The surface this binder covers combines a strand, the loop leading into it and an adjacent helix. It belongs to a DUF1922 domain-containing protein from Candidatus Bathyarchaeota archaeon.

Target: MSFMVIQCIKCGKLFLCMKKQKTKRCPYCNALIHVYKARKIGEAETAREAKEIILKSKEAFFKRKQI

Starting binder, a nanobody: DVQLVESGGGLVQAGGSLRVSCAASGRTSSLLVSGWFRQAPGKEREFVAAIQLIVGLTYYADSVKGRFTISRDSAKNTVYLQMNSLKPEDTAVYYCAAGKRFRYRKPHLESEYDYWGQGTQVTVSS

Predicted starting complex, target first:
Amino acid sequence: MSFMVIQCIKCGKLFLCMKKQKTKRCPYCNALIHVYKARKIGEAETAREAKEIILKSKEAFFKRKQI
Amino acid sequence: DVQLVESGGGLVQAGGSLRVSCAASGRTSSLLVSGWFRQAPGKEREFVAAIQLIVGLTYYADSVKGRFTISRDSAKNTVYLQMNSLKPEDTAVYYCAAGKRFRYRKPHLESEYDYWGQGTQVTVSS
Repeated sequence: MSFMVIQCIKCGKLFLCMKKQKTKRCPYCNALIHVYKARKIGEAETAREAKEIILKSKEAFFKRKQI
Repeated sequence: DVQLVESGGGLVQAGGSLRVSCAASGRTSSLLVSGWFRQAPGKEREFVAAIQLIVGLTYYADSVKGRFTISRDSAKNTVYLQMNSLKPEDTAVYYCAAGKRFRYRKPHLESEYDYWGQGTQVTVSS
């Protein structure tokens, strides 16, 4: 079962979905997101790995703000 | 439909620094990952570094960690590899690559990349 990390087109936050999903409510702003329209960030085989992409993306963003 | 052009290669003394660049043109909006591979004479091409183009996640081969830094300028569709503390064993042709998919823990694999540049020579003398 494969997962994706996508970026919400309304609020810009990252969340995971299953690759087979056509829609998902953004857990942050509650917008109904049509997955094929969303910016894809990456793919993973498990939900845990998809969450790692999100976590590491936040860490990378935090490091850039330290300038 | 995506073209990659490397530049910035050359001759440098051991301990020195060099920055190589990879400019992408064409249909670049679909790209999610870009990376650097290198091939020394008589050796297999090996992974050096990669960057996820949207959120900036970076990956490095163990042999270059702490010495090389990959970065991007999205406005110019250009990826950079800053190489510091260069050693003679860093001598190689450096290839830029780019791909339309980013898969967790896979950016070291050549099969993850759809487009390749022609390479730029980096020579580190002792």

Numbering runs sequentially along each chain rather than following an antibody scheme. The binder's CDR1 loop meets target Arg39 and Lys40, CDR2 reaches from Ile41 to the helix, and CDR3 pairs with the strand at Glu43. All structures and binding outcomes here are computational estimates, and none has been measured.

Changes are always in the binder. Each variant is compared with the reference, the best design so far.

## Variant 1: positions 57 and 104

We change leucine 57 to asparagine and tyrosine 104 to serine. In CDR2, Leu57 rests against target Lys56 and Ser57. In CDR3, Tyr104 makes a backbone hydrogen bond with target Glu43 and contacts Ala44, Glu49, Glu52 and Ile53.

Predicted binding gets much worse, and no reliable pose emerges. Both replacements are smaller and polar, so lost packing is a plausible cause.

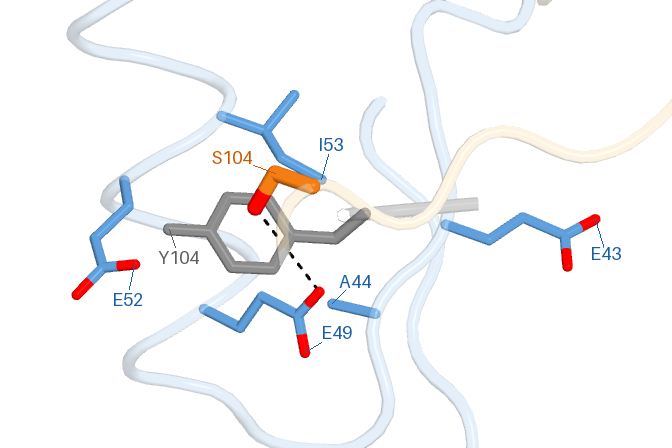
Tyrosine 104 to serine near target Glu43, Glu49 and Ile53, with the old side chain gray, the new one orange and target residues blue. The close-ups each come from a single predicted structure, whose polar contacts are dashed; the text counts only contacts that most of the models share.

## Variant 2: positions 55 and 57

Next come valine 55 to leucine and leucine 57 to phenylalanine, both in CDR2. Val55 touches target Ile41 and Ser57, and its backbone hydrogen-bonds to Arg64. Leu57 lies on the helix.

The binder is predicted to bind less readily. Leu55 keeps the packing but loses the hydrogen bond, while Phe57 adds target Ala60. The extra bulk may shift the loop unfavorably.

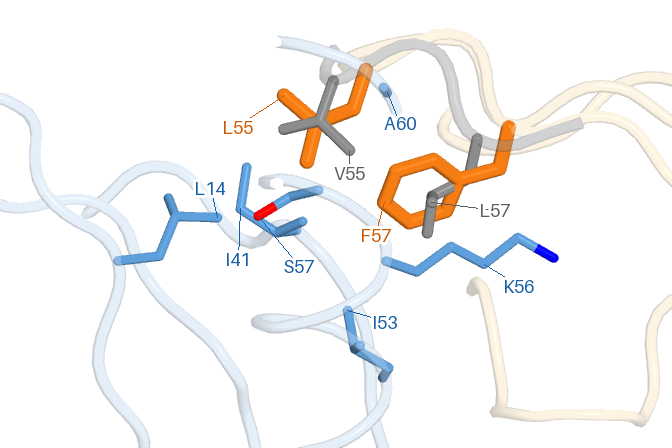
Valine 55 to leucine and leucine 57 to phenylalanine near target Ile41, Lys56 and Ala60.

## Variant 3: positions 52 and 55

Here we change glutamine 52 to asparagine and valine 55 to isoleucine. Gln52, in CDR2, hydrogen-bonds to the backbone of target Ile41, whose side chain Val55 touches.

The pair appears largely inconsequential for predicted binding. Both new residues keep their predecessors' contacts, although binder Leu57 leaves target Ser57. Preserving the amide and the branched hydrocarbon seems sufficient.

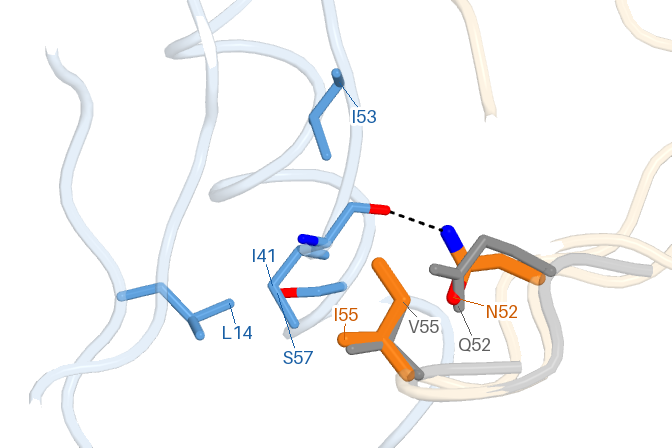
Glutamine 52 to asparagine and valine 55 to isoleucine near target Ile41 and Ser57.

## Variant 4: positions 29 and 104

The changes are serine 29 to aspartate and tyrosine 104 to phenylalanine. Ser29, in CDR1, makes a backbone hydrogen bond to target Arg39, and Tyr104 spans strand and helix.

With these installed, we expect a roughly equivalent binder. Asp29 has no stable contact. Phe104 keeps its backbone bond and shifts toward target Val5, Ile41 and Gly42, while binder Arg105 forms a salt bridge with Glu49. Gains and losses may cancel.

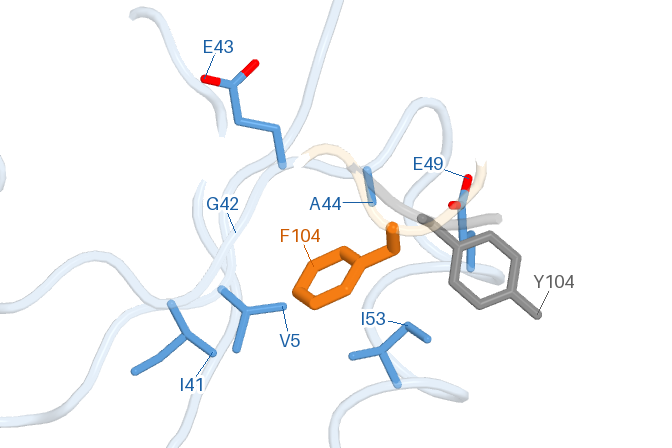
Tyrosine 104 to phenylalanine near target Val5, Ile41, Glu43 and Ile53.

## Variant 5: positions 29 and 57

Now take serine 29 to asparagine and leucine 57 to tryptophan. The old residues touch target Arg39 and the Lys56–Ser57 stretch, respectively.

The substitutions sharply reduce predicted affinity, leaving no dependable pose. Since position 29 has just tolerated aspartate, suspicion falls on tryptophan, which may be too large to sit against the helix.

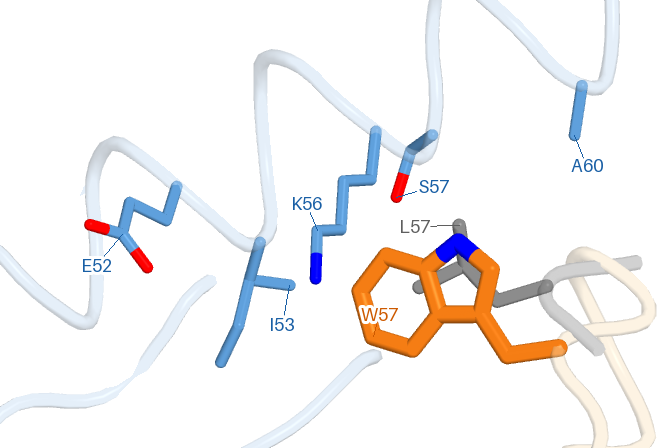
Leucine 57 to tryptophan near target Lys56, Ser57 and Ala60.

## Variant 6: positions 32 and 104

Leucine 32 to isoleucine accompanies tyrosine 104 to phenylalanine. Leu32, in CDR1, leans on target Lys40, while Tyr104 lies against Ala44 and the helix.

Computed affinity stays about where it was. Ile32 only grazes target Lys40 and Ile41, and Phe104 reproduces the tyrosine's contacts. Here the ring seems to matter more than its hydroxyl.

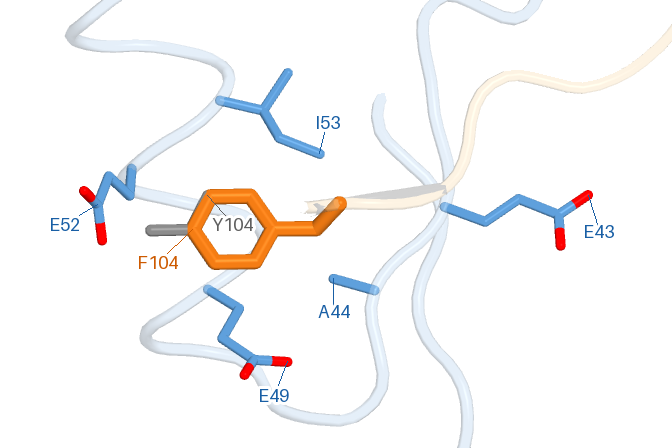
Tyrosine 104 to phenylalanine near target Ala44, Glu49, Glu52 and Ile53.

## Variant 7: positions 31, 102 and 104

We change leucine 31 to lysine, phenylalanine 102 to isoleucine and tyrosine 104 to arginine. Leu31, in CDR1, brushes target Arg39. Phe102, in CDR3, covers target Gly42 and Ile53 and, like Tyr104, bonds backbone to backbone with Glu43.

Predicted binding gets far worse, and the binder cannot be placed reliably. Backbone bonds need no particular side chain in principle, but the two rings may hold this loop in position.

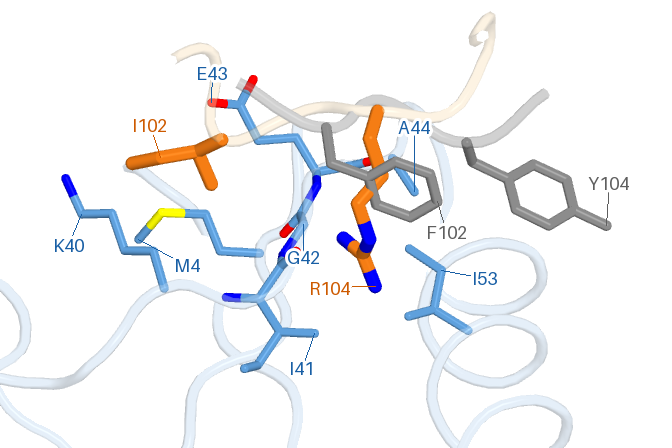
Phenylalanine 102 to isoleucine and tyrosine 104 to arginine, laid onto the reference pose near target Gly42, Glu43 and Ile53.

## Variant 8: positions 52 and 54

Consider glutamine 52 to methionine with isoleucine 54 to aspartate. Gln52 bonds to the backbone of target Ile41, and Ile54, also in CDR2, nestles against Arg39 and Ile41.

The binder is expected to bind much less readily, with no convincing pose. Methionine lacks the amide, and aspartate would put a charge against hydrophobic Ile41. Either could be responsible.

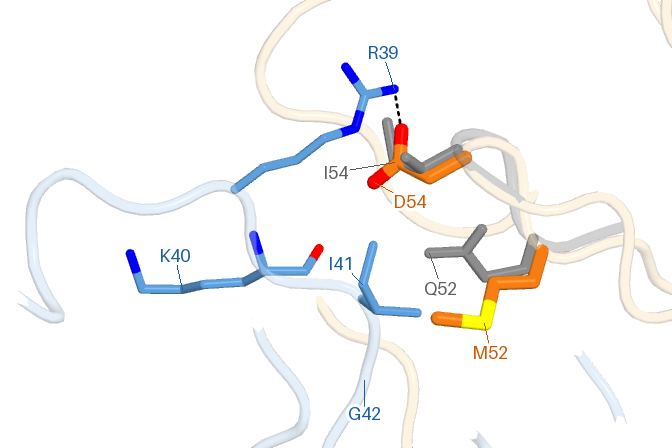
Glutamine 52 to methionine and isoleucine 54 to aspartate near target Arg39 and Ile41.

## Variant 9: positions 29 and 101

This variant changes serine 29 to alanine and arginine 101 to serine. Ser29 bonds to target Arg39. Arg101, in CDR3, forms a salt bridge with target Glu43 but sits near positively charged Lys19.

The changes appear to matter little for predicted binding. Neither new residue keeps a lasting contact. Relief from repulsion may offset the lost salt bridge.

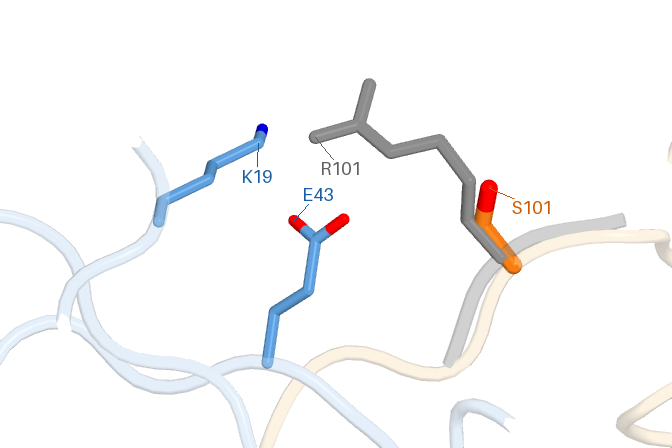
Arginine 101 to serine near target Lys19 and Glu43.

## Variant 10: positions 55, 57 and 105

We combine valine 55 to phenylalanine, leucine 57 to isoleucine and arginine 105 to glycine. Val55 contacts target Ile41, Ser57 and Arg64, and Leu57 contacts Lys56 and Ser57. Arg105, in CDR3, has no regular partner.

With these installed, we expect a superior binder, and it becomes the reference. Phe55 gives up the Arg64 bond but reaches target Leu14 and Phe61. Ile57 keeps the leucine's contacts, and Gly105 makes no steady ones. Covering this hydrophobic patch is a likely benefit, though no change is tested alone.

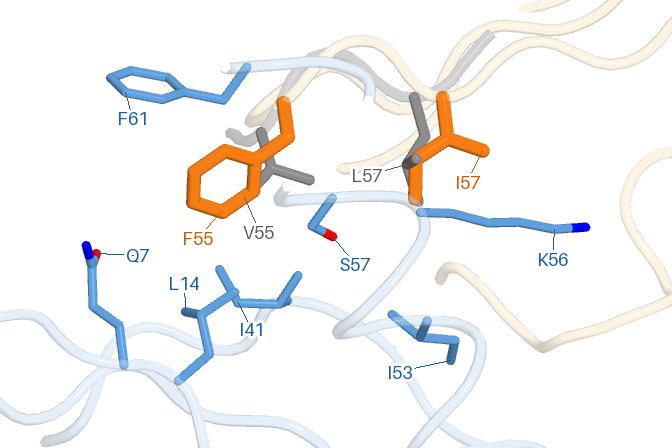
Valine 55 to phenylalanine and leucine 57 to isoleucine near target Leu14, Lys56 and Phe61.

## Variant 11: positions 55, 57 and 104

The changes are phenylalanine 55 to asparagine, isoleucine 57 to leucine and tyrosine 104 to phenylalanine. Phe55 covers the target's Leu14–Phe61 patch, while Ile57 and Tyr104 rest on the helix.

The substitutions greatly reduce modelled affinity. Asn55 hydrogen-bonds to target Ser57 but leaves the patch bare, probably the main cost. Leu57 retains only target Lys56, binder Ile54 loses Arg39, and Phe104 keeps the tyrosine's contacts.

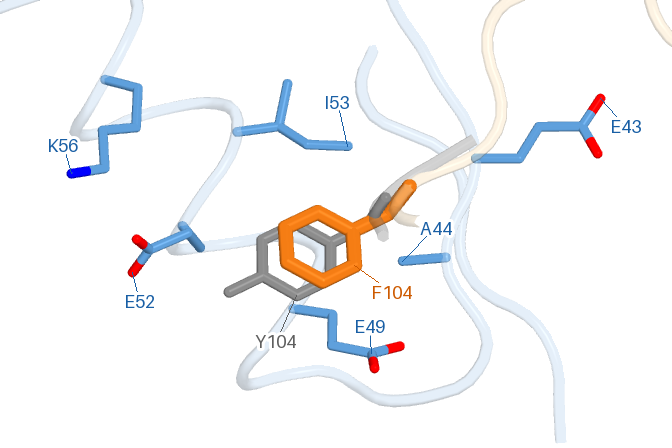
Tyrosine 104 to phenylalanine near target Glu43, Ile53 and Lys56.

## Variant 12: positions 32 and 104

Next are leucine 32 to glutamine and tyrosine 104 to phenylalanine. Leu32 touches target Lys40, and Tyr104 still bridges strand and helix.

Predicted affinity falls. Yet Gln32 keeps its packing and adds a hydrogen bond to the backbone of target Lys40, and Phe104 loses no partners. The contacts do not explain this result.

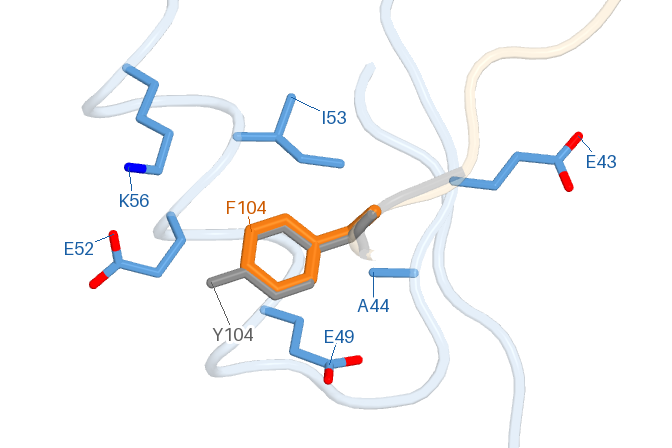
Tyrosine 104 to phenylalanine near target Ala44, Glu49 and Glu52.

## Variant 13: positions 54 and 55

We change isoleucine 54 to tyrosine and phenylalanine 55 to asparagine. Ile54 touches target Arg39 and Ile41, and Phe55 covers Leu14, Ile41, Ser57 and Phe61.

Predicted binding gets better, making this the reference. Tyr54 keeps the isoleucine's partners, takes over target Leu14 and Phe61, and hydrogen-bonds to Gln7. Asn55 touches target Phe61 and bonds to Ser57 and, through its backbone, Arg64. Binder Ile57 trades target Ser57 for Ala60.

Compare variant 11: asparagine at 55 seems useful once a neighboring ring covers the patch.

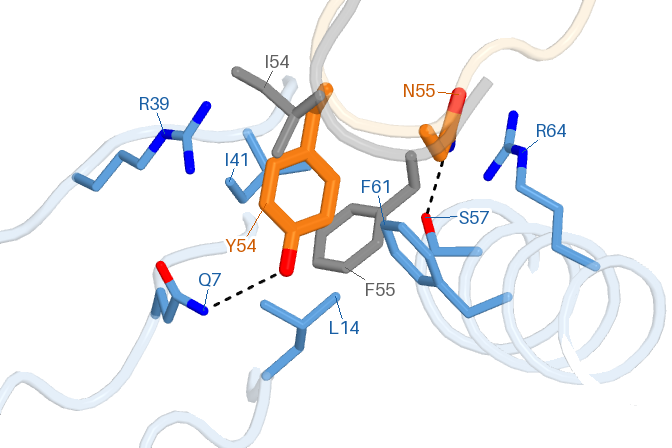
Isoleucine 54 to tyrosine and phenylalanine 55 to asparagine near target Gln7, Leu14, Ser57 and Phe61.

## Variant 14: positions 54, 57 and 101

Now take tyrosine 54 to leucine, isoleucine 57 to tyrosine and arginine 101 to lysine. Tyr54 fills the patch, Ile57 meets target Lys56 and Ala60, and Arg101 pairs with Glu43.

The binder is predicted to bind far less readily. Leu54 reaches only target Arg39 and Ile41, and Tyr57 only Lys56. Lys101 loses the salt bridge but stays near target Lys19. Binder Gln52 loses its hydrogen bond and Asn55 leaves target Phe61, while binder Arg103 and Lys106 gain Met1. Uncovering the patch again probably contributes.

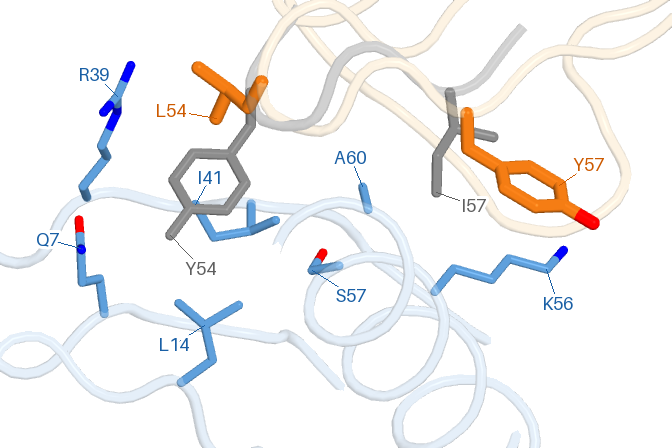
Tyrosine 54 to leucine and isoleucine 57 to tyrosine near target Gln7, Leu14 and Lys56.

## Variant 15: positions 101, 102 and 103

Within CDR3 we change arginine 101 to asparagine, phenylalanine 102 to glutamate and arginine 103 to tryptophan. All three old residues contact target Glu43, and Phe102 also covers Gly42 and Ile53.

The set appears highly detrimental to predicted binding, and no trustworthy pose results. A plausible reason is that it replaces a ring with a negative charge beside target Glu43 while removing two positive charges.

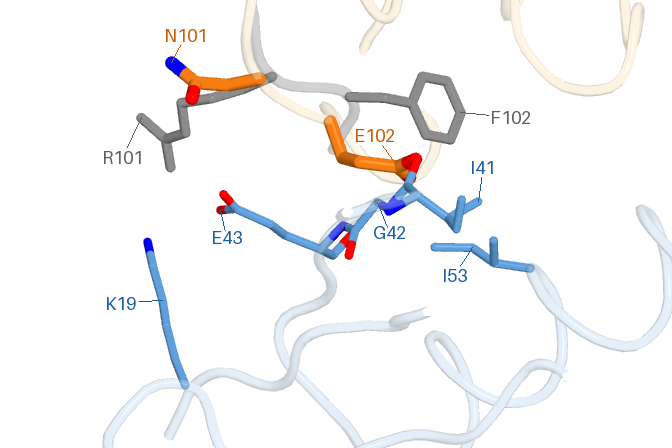
Arginine 101 to asparagine and phenylalanine 102 to glutamate, laid onto the reference pose near target Lys19, Glu43 and Ile53.

## Variant 16: positions 32 and 103

Leucine 32 to glutamine is paired with arginine 103 to lysine. Leu32 leans on target Lys40, and Arg103 on Glu43.

With these installed, we expect a superior binder, and both are kept. Gln32 only skims the target. Lys103 keeps target Glu43 and, along with binder Lys106, gains Met1. Binder Arg101 moves from target Lys19 to Lys40, while binder Asn55 and Ile57 lose Arg64 and Ala60, respectively. A resettled CDR3 may help, but since Gln32 also appeared in variant 12, its role is unclear.

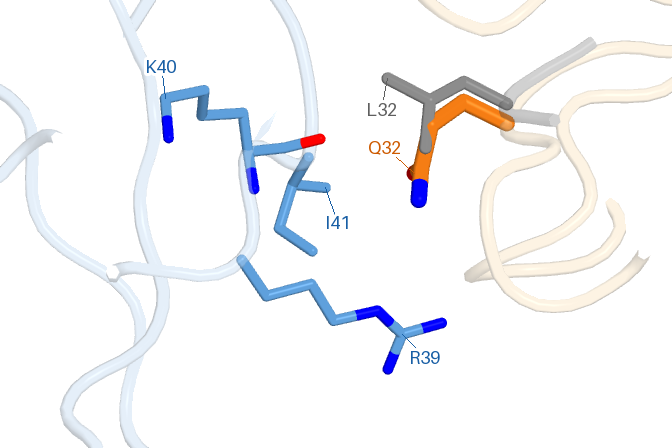
Leucine 32 to glutamine near target Arg39, Lys40 and Ile41.

## What the target asks of a binder

Variant 16 is the best design overall, with a confidently modelled interface and far better predicted binding than the start. It carries Gln32, Tyr54, Asn55, Ile57, Lys103 and Gly105.

Final binder: DVQLVESGGGLVQAGGSLRVSCAASGRTSSLQVSGWFRQAPGKEREFVAAIQLYNGITYYADSVKGRFTISRDSAKNTVYLQMNSLKPEDTAVYYCAAGKRFKYGKPHLESEYDYWGQGTQVTVSS

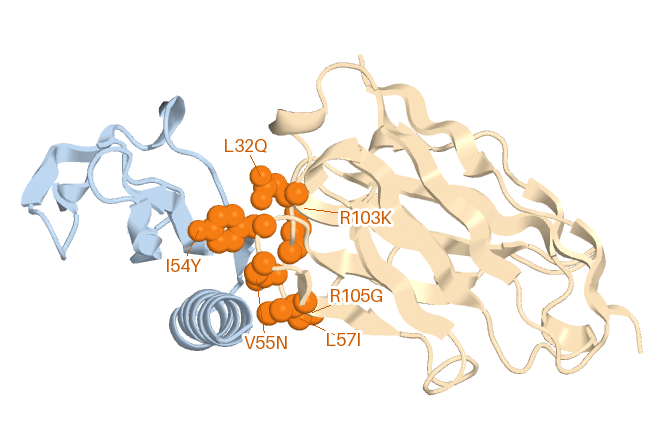
The final complex, with the target pale blue, the binder pale orange and side chains that differ from the start as orange spheres.

The predictions favor aromatic rings at binder positions 102 and 104, resting on target Ile53 while their backbones pair with Glu43. Tyrosine is the safer choice at 104, since phenylalanine never appears in an improved variant. Positive charge at 103 suits this acidic neighborhood, whereas positions 29 and 101 are more forgiving.

In CDR2, they favor a ring over target Leu14 and Phe61, preferably Tyr54 bonding to target Gln7, with Asn55 bonding to Ser57. Position 52 suits an amide that can reach the backbone of target Ile41, and position 57 a compact aliphatic side chain against Lys56.

Although these changes were only tried in combination, the predictions argue against rings at 57, a negative charge at 54 or 102, removing the CDR3 rings, and a polar residue at 55 with no neighbor covering the hydrophobic patch.